# Designing a minibinder against a Bacillales restriction endonuclease

The target was a restriction endonuclease, a DNA-cutting enzyme, from Bacillales. The sequence used may represent just one domain.

Target sequence: MKLFTYNHHLGAQAIPDNVLQPLIESSETIQFKIKKGCAPSLRETIKRQIQLQGWSEEIKVDKSNKITITSMKDNVGLCLQTGNVGRFYADMLKLQTLYLNGKIDSGIVIIPTNNAAKIMGGNLANYERFIRELDLYKKIITIPIHVIGIEE

The site combined an N-terminal stretch around His9, Leu10 and Gln13, a helix and loop from Tyr99 to Asp105, and a patch around Lys139 and Thr142.

Starting 90-residue binder: MSDTLNVRATATVADAAGRERVPLTLKRIRLEGPFLVFETEDGNVLAVRVGRSTASARRFLRRLLRQFRSMSPSDRRELRRLLRLARRAR

Predicted starting complex, target first:
Amino acid sequence: MKLFTYNHHLGAQAIPDNVLQPLIESSETIQFKIKKGCAPSLRETIKRQIQLQGWSEEIKVDKSNKITITSMKDNVGLCLQTGNVGRFYADMLKLQTLYLNGKIDSGIVIIPTNNAAKIMGGNLANYERFIRELDLYKKIITIPIHVIGIEE
Amino acid sequence: MSDTLNVRATATVADAAGRERVPLTLKRIRLEGPFLVFETEDGNVLAVRVGRSTASARRFLRRLLRQFRSMSPSDRRELRRLLRLARRAR
């Protein structure tokens, strides 16, 4: 898939090379057709690929309330966002909470580009909006994040 | 005693897209519990965990600090003091 990257608070520098490099390379090799309603298939394709690299199953942010992020590897939290635009604010807060609690040192967000999101469906979260709003909240969301926009 | 160091130190870092290297100028470093908080002139806030940090977090901090070469000896001494305090916060 085609990748677009953005560094929030020097995001890539905060991620171990042996965690980030394989993720970038494998994501670039994924062949996936973006079409209406593909979000579940896209999510499963990416989740399977990262599990091959030793990324975990879902990680609880809070045990009592079933609040989770997609995965973790070596103190790097990962959120895969294929849902509606409102859900990416929770990704920011979840990563920040894990960071303040010492569970992670950095984050990765994988999210469709605007072009991909428009094909996939209505009102989906997108890379260009996410990085713009992340920059708006840069004094509140202080965890280093590497953001990966994906499209066909 | 101050939990804040007012500083002017410049590094060259990768831009947000990772395509070119751009200047990053600090204006303040402050202690916040186990964190050192780096405030830049362009309004960025970079909070780096020092207390109970992992090996990768310590590598990131060392890499970051090497990039700020223009810091005065007195500012470096004060930064080392803040680092010691942050390490002991946890």

The binder initially met this surface mainly through strand 4, helix 1 and the loop after strand 1. A script chose the changes, applying them at each step to the best design so far, the current lead. Every structure and binding outcome here was predicted, and nothing was measured.

## Strand 4 and helix 1

Step 1, A47S in strand 4, left the modelled interface about the same. Serine kept the backbone hydrogen bond to target Tyr99 and also rested against that residue, but binder Val45 lost contact with target Lys139. The starting design remained the current lead.

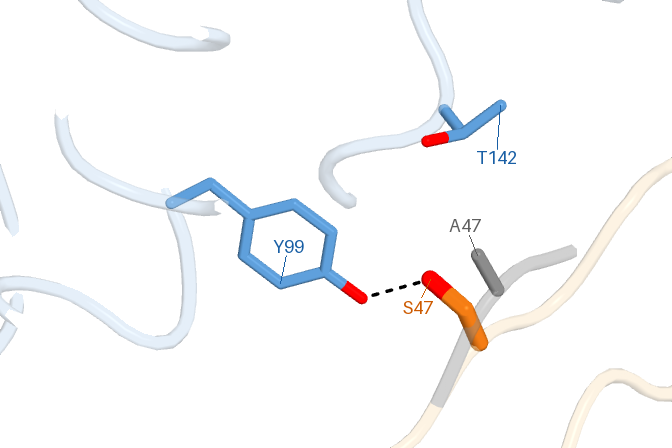
A47S beside target Tyr99 and Thr142, with the old side chain gray, the new one orange and target residues blue. Only one of the repeated predictions is pictured each time, with dashes for its possible hydrogen bonds; only those that persist from model to model count as bonds in the text.

Step 2 combined A17P+V45I+R63F, and the modelled interface improved, making this the current lead. On strand 4, the larger Ile45 kept the backbone hydrogen bond to target His9 and the contact with Thr142, while leaning on His9 instead of Lys139. In helix 1, Phe63 lay against target Gln13, whose backbone the arginine had hydrogen-bonded.

Loop residue 17, previously grazing target Thr5, now grazed Gln13 and Asp17. Nearby, binder Ala14 gained a backbone hydrogen bond to target Gln13, and binder Asp15 settled against target Asn7 with another. Proline may have reshaped the loop, but no single change could be credited.

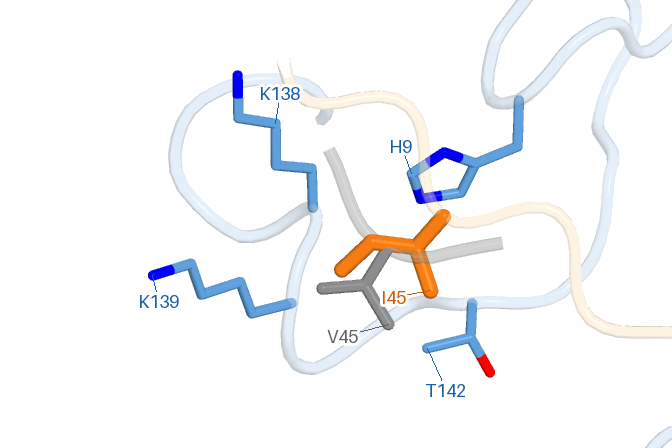
V45I with target His9, Lys138, Lys139 and Thr142.

With A57H in helix 1, step 3 weakened the modelled interaction and was discarded. Alanine had lightly touched target Asp105, whereas the histidine variant could not be placed reliably. Perhaps there was too little room for a ring.

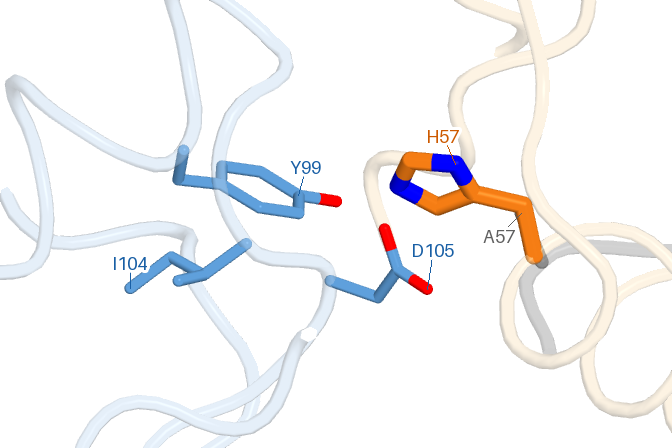
A57H with target Tyr99, Ile104 and Asp105.

## The loop after strand 1

A14E, in step 4, made no real difference to the modelled interface, so alanine stayed. Both residues formed a backbone hydrogen bond to target Gln13, and the added carboxylate found no partner.

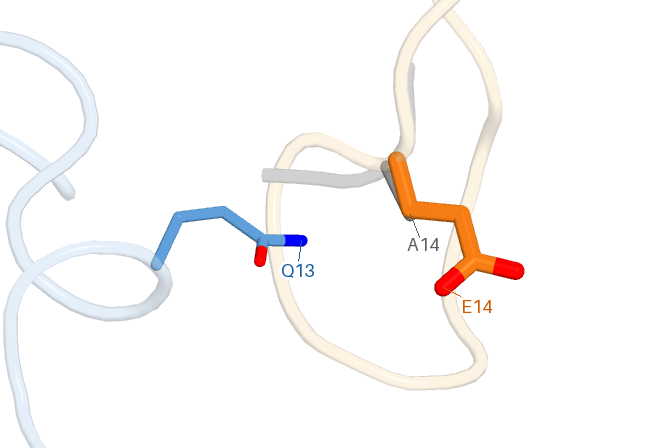
A14E with target Gln13.

The modelled interface deteriorated with P17L in step 5. Proline had only skimmed target Gln13 and Asp17, yet the leucine variant had no dependable binding arrangement. Proline was retained, and its value may have lain in restricting the loop's backbone.

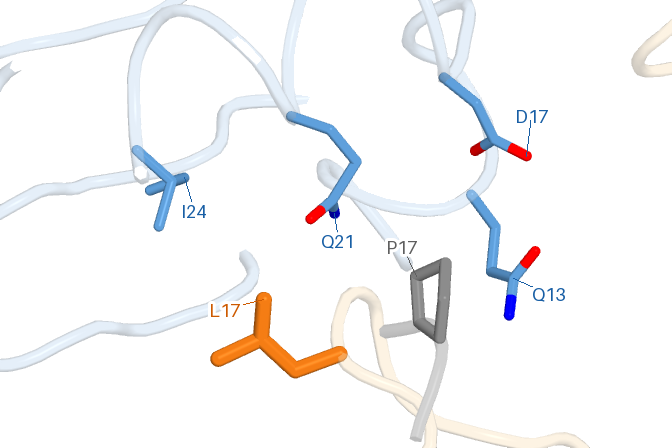
P17L laid onto the earlier design's pose, with target Gln13, Asp17, Gln21 and Ile24.

Step 6 tried P17R+G43L+F63L, and the modelled interaction held roughly level. Arg17 left proline's neighbours to brush target Thr5, Tyr6, Tyr127 and Ile131. Binder Ala14 and Asp15 lost the contacts gained in step 2, while Ala16 recovered its original contact with target Tyr6 and backbone pairing with Asn7. Leu43 in strand 4 only grazed target Lys138, as glycine had, and Leu63 touched target Gln13 less than phenylalanine did. The loop apparently had an alternative workable arrangement, but none of these changes was kept.

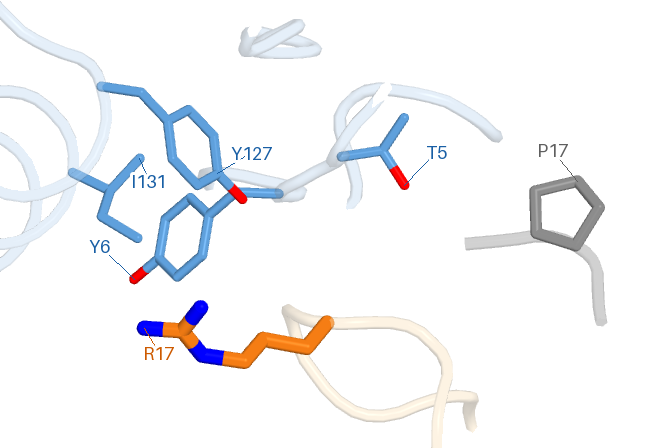
P17R with target Thr5, Tyr6, Tyr127 and Ile131, the old binder laid onto the new pose.

Step 7 introduced R21P farther along the loop, and the modelled interaction got stronger. Neither residue made lasting contact with the target, so contacts did not explain the gain, although proline may have stiffened the loop. This became the current lead.

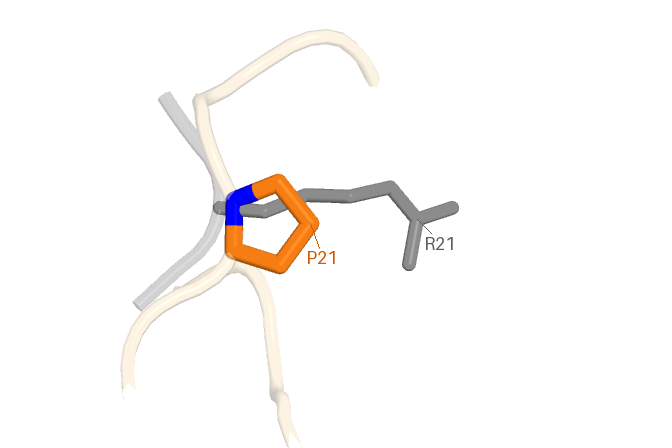
R21P, with no target residue close enough to be drawn.

## Helix 1 opposite target Leu10 and Gln13

After F63Y in step 8, the modelled interface deteriorated. Either ring lay against target Gln13, and binder Val13 gained contact with target Leu10, but binder Arg59 lost a salt bridge to target Asp17. Accommodating the extra hydroxyl may have shifted the helix. Phe63 stayed.

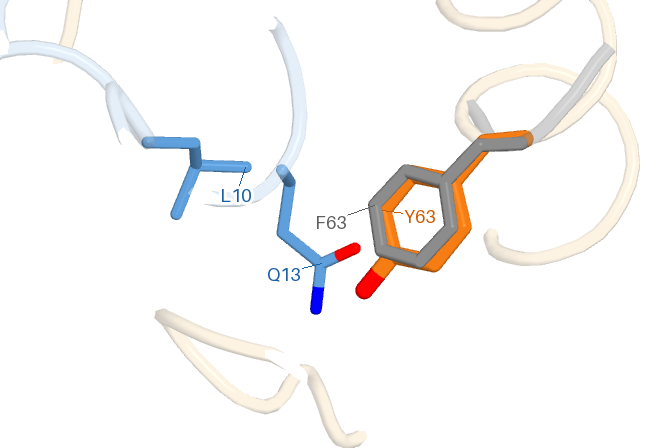
F63Y with target Leu10 and Gln13.

Step 9, P17A+F60A+L64M, made the modelled interaction far weaker and was rejected. In the current lead, Phe60 nestled against target Leu10, Gln13 and Ala14, whereas Leu64 only skimmed target Leu10 and the loop's Pro17 made glancing contacts. The variant could not be positioned with confidence. Removing the aromatic ring plausibly left a gap, but its effect was not separated from the other changes.

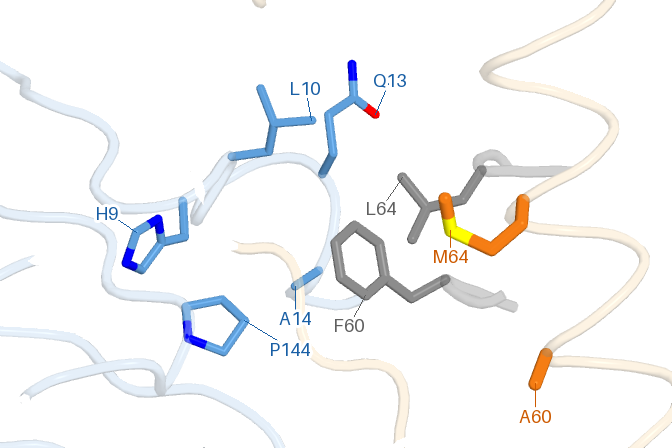
F60A+L64M laid onto the earlier design's pose, with target His9, Leu10, Gln13, Ala14 and Pro144.

## Arginines opposite target Thr5 and Leu100

The modelled interface was essentially unchanged by R19H in step 10. This loop arginine had hydrogen-bonded to target Thr5, while histidine made no persistent contact, suggesting that the bond contributed little. The current lead kept Arg19.

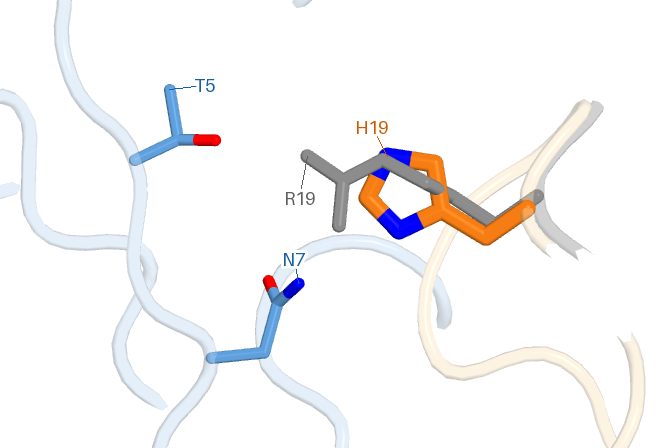
R19H with target Thr5 and Asn7.

Step 11 reversed a charge on strand 4 with R49E, and the modelled interaction got weaker. Arginine had hydrogen-bonded to the backbone of target Leu100. Glutamate, whose carboxylate cannot donate such a bond, merely brushed target Tyr99.

Hydrogen bonds from binder Asp15 to target Asn7 and from binder Ala47 to target Tyr99 also disappeared. Binder Ile45 traded target Thr142 for Lys138 and Lys139, and binder Val13 met target Leu10. Such scattered effects suggested that the whole binder had shifted, and the change was dropped.

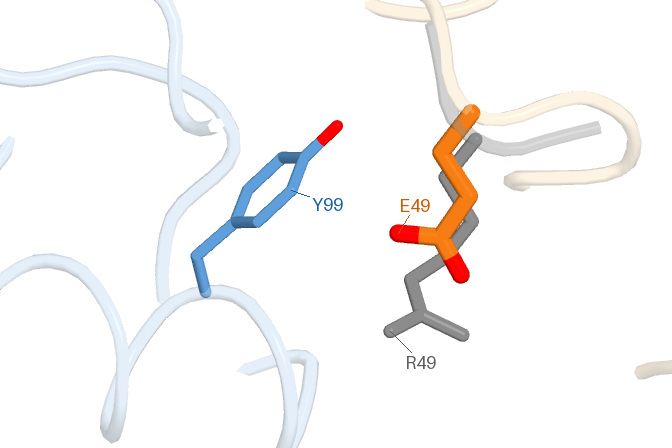
R49E with target Tyr99, the old binder laid onto the new pose.

## Along strand 4

G43W in step 12 left the modelled interaction about as strong as before and was not kept. Glycine had scarcely reached target His9 and Lys138, while tryptophan lay against Lys138 and Lys139, whose long side chains can suit an aromatic face. Binder Val13 and Ile45 gained contacts with target Leu10 and Lys139, respectively. However, binder Arg59 lost its hydrogen bond to the target's Gln13 backbone and its salt bridge to Asp17, possibly cancelling the benefit.

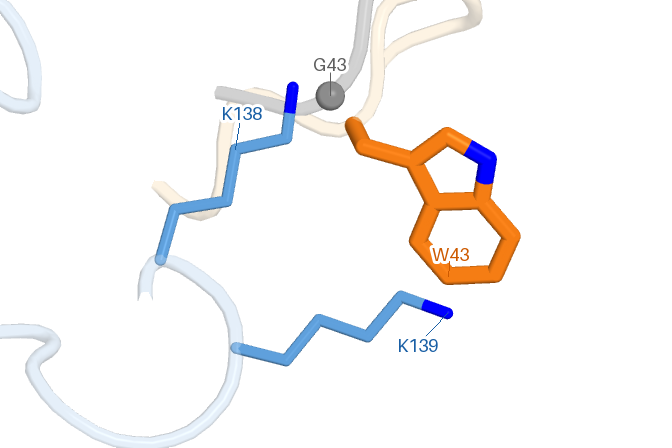
G43W with target Lys138 and Lys139.

Step 13 lengthened an amide side chain with N44Q, which improved the modelled interface and was carried forward. Both residues made only light contact with target His9 and Leu10. The benefit seemed indirect: binder Val13 closed against target Leu10, and binder Asp42 gained a backbone hydrogen bond to target Lys138.

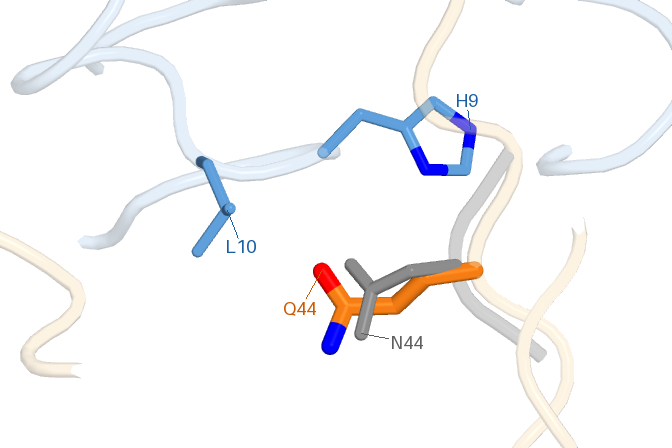
N44Q with target His9 and Leu10.

Step 14 repeated A47S, and the modelled interaction strengthened, giving a new current lead. As in step 1, serine preserved alanine's backbone hydrogen bond to target Tyr99 and rested against that residue. This time it also formed a further hydrogen bond to Tyr99, as its hydroxyl allows, and binder Arg49 gained contact with target Gly102. The intervening changes may have positioned the strand to use that hydroxyl.

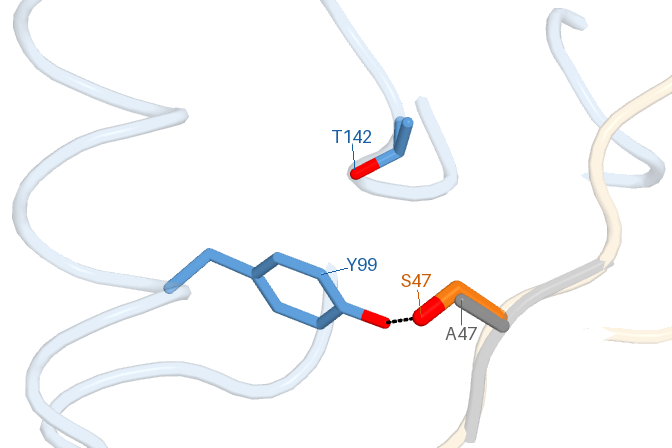
A47S with target Tyr99 and Thr142.

## Around target Gln13 and Tyr99

In step 15, the loop change A14V weakened the modelled interaction. The backbone hydrogen bond to target Gln13 survived, but neighbouring binder Asp15 no longer fitted against target Asn7. Since glutamate had been tolerated here, valine's branching near the backbone was a likelier cause than size. Ala14 stayed.

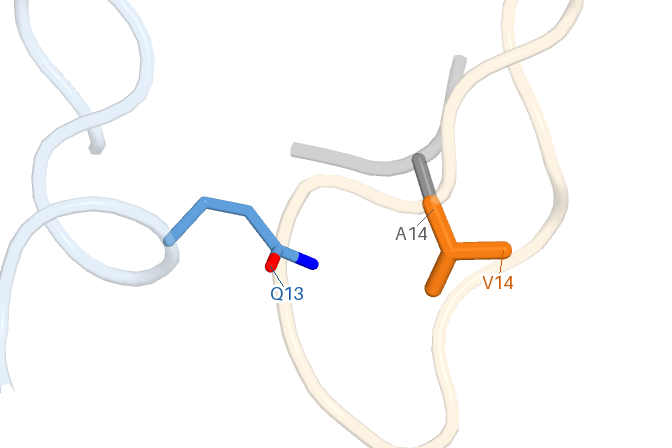
A14V with target Gln13.

Step 16 applied A16G+R49P+R59L, and the modelled interface deteriorated sharply. In the loop, Gly16 kept alanine's faint contacts with target Asn7, Ala12 and Gln13. On strand 4, Pro49 met target Tyr99 and Asp105 instead of Gly102. In helix 1, Leu59 lost arginine's hydrogen bonds to the backbone of target Gln13 and Ile15.

New hydrogen bonds to the target backbone, from binder Arg19 to Thr5 and binder Arg52 to Tyr99 and Leu100, did not compensate. A looser loop, a strand distorted by proline and the missing arginine bonds could each have contributed. All three changes were discarded.

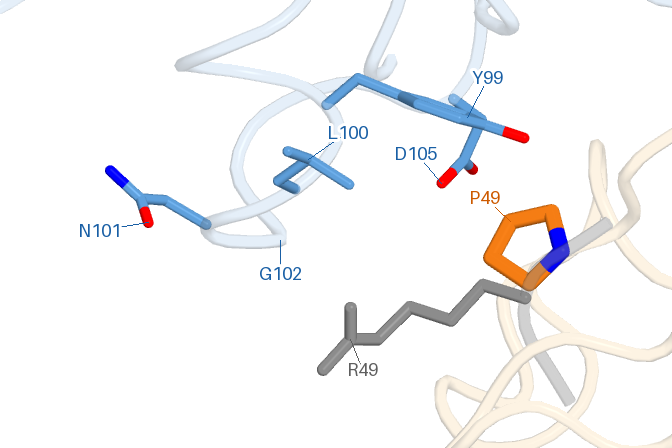
R49P with target Tyr99, Leu100, Asn101, Gly102 and Asp105.

## What this target wants from a binder

The best design came from step 14 and carried A17P+R21P+N44Q+V45I+A47S+R63F. Its modelled interface was far better than the starting one and was predicted with confidence.

Final sequence: MSDTLNVRATATVADAPGREPVPLTLKRIRLEGPFLVFETEDGQILSVRVGRSTASARRFLRFLLRQFRSMSPSDRRELRRLLRLARRAR

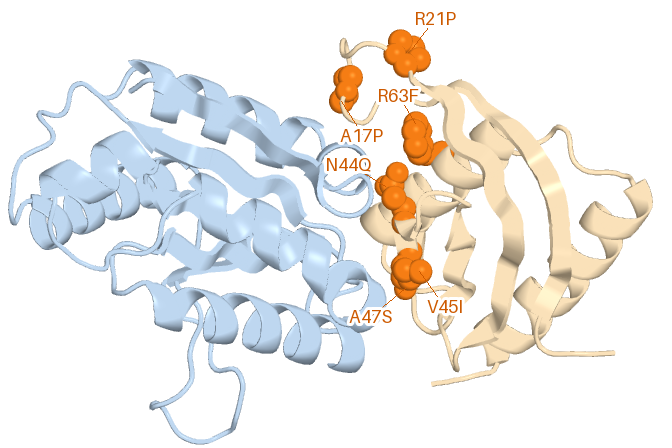
The whole final complex, with the target pale blue, the binder pale orange and side chains that differ from the start as orange spheres.

On binder strand 4, the predictions favored backbone hydrogen bonds to target His9 and Tyr99, with a small hydroxyl side chain at 47, glutamine at 44 and arginine at 49. Hydrophobic Ile45 and Leu46 covered target His9, Leu10 and Thr142, while binder Phe35 on strand 3 met target Tyr99 and Leu100.

On helix 1, they favored phenylalanines at 60 and 63 around target Gln13, a small residue at 57, and Arg59 reaching the target backbone. Binder Thr54 and Ser56 hydrogen-bonded to target Asp105, though neither was varied. In the loop, the preference was for prolines at 17 and 21 and no branching near the backbone at 14, with Asp15 meeting target Asn7. Support for Ile45, Arg59 and Phe60 came only from contacts and combined changes.

The predictions argued against Val14, Leu17, Glu49, His57 and Tyr63 in the binder, and most strongly against the combinations that removed Phe60 or both Arg49 and Arg59. Extra bulk at 43 brought no predicted gain.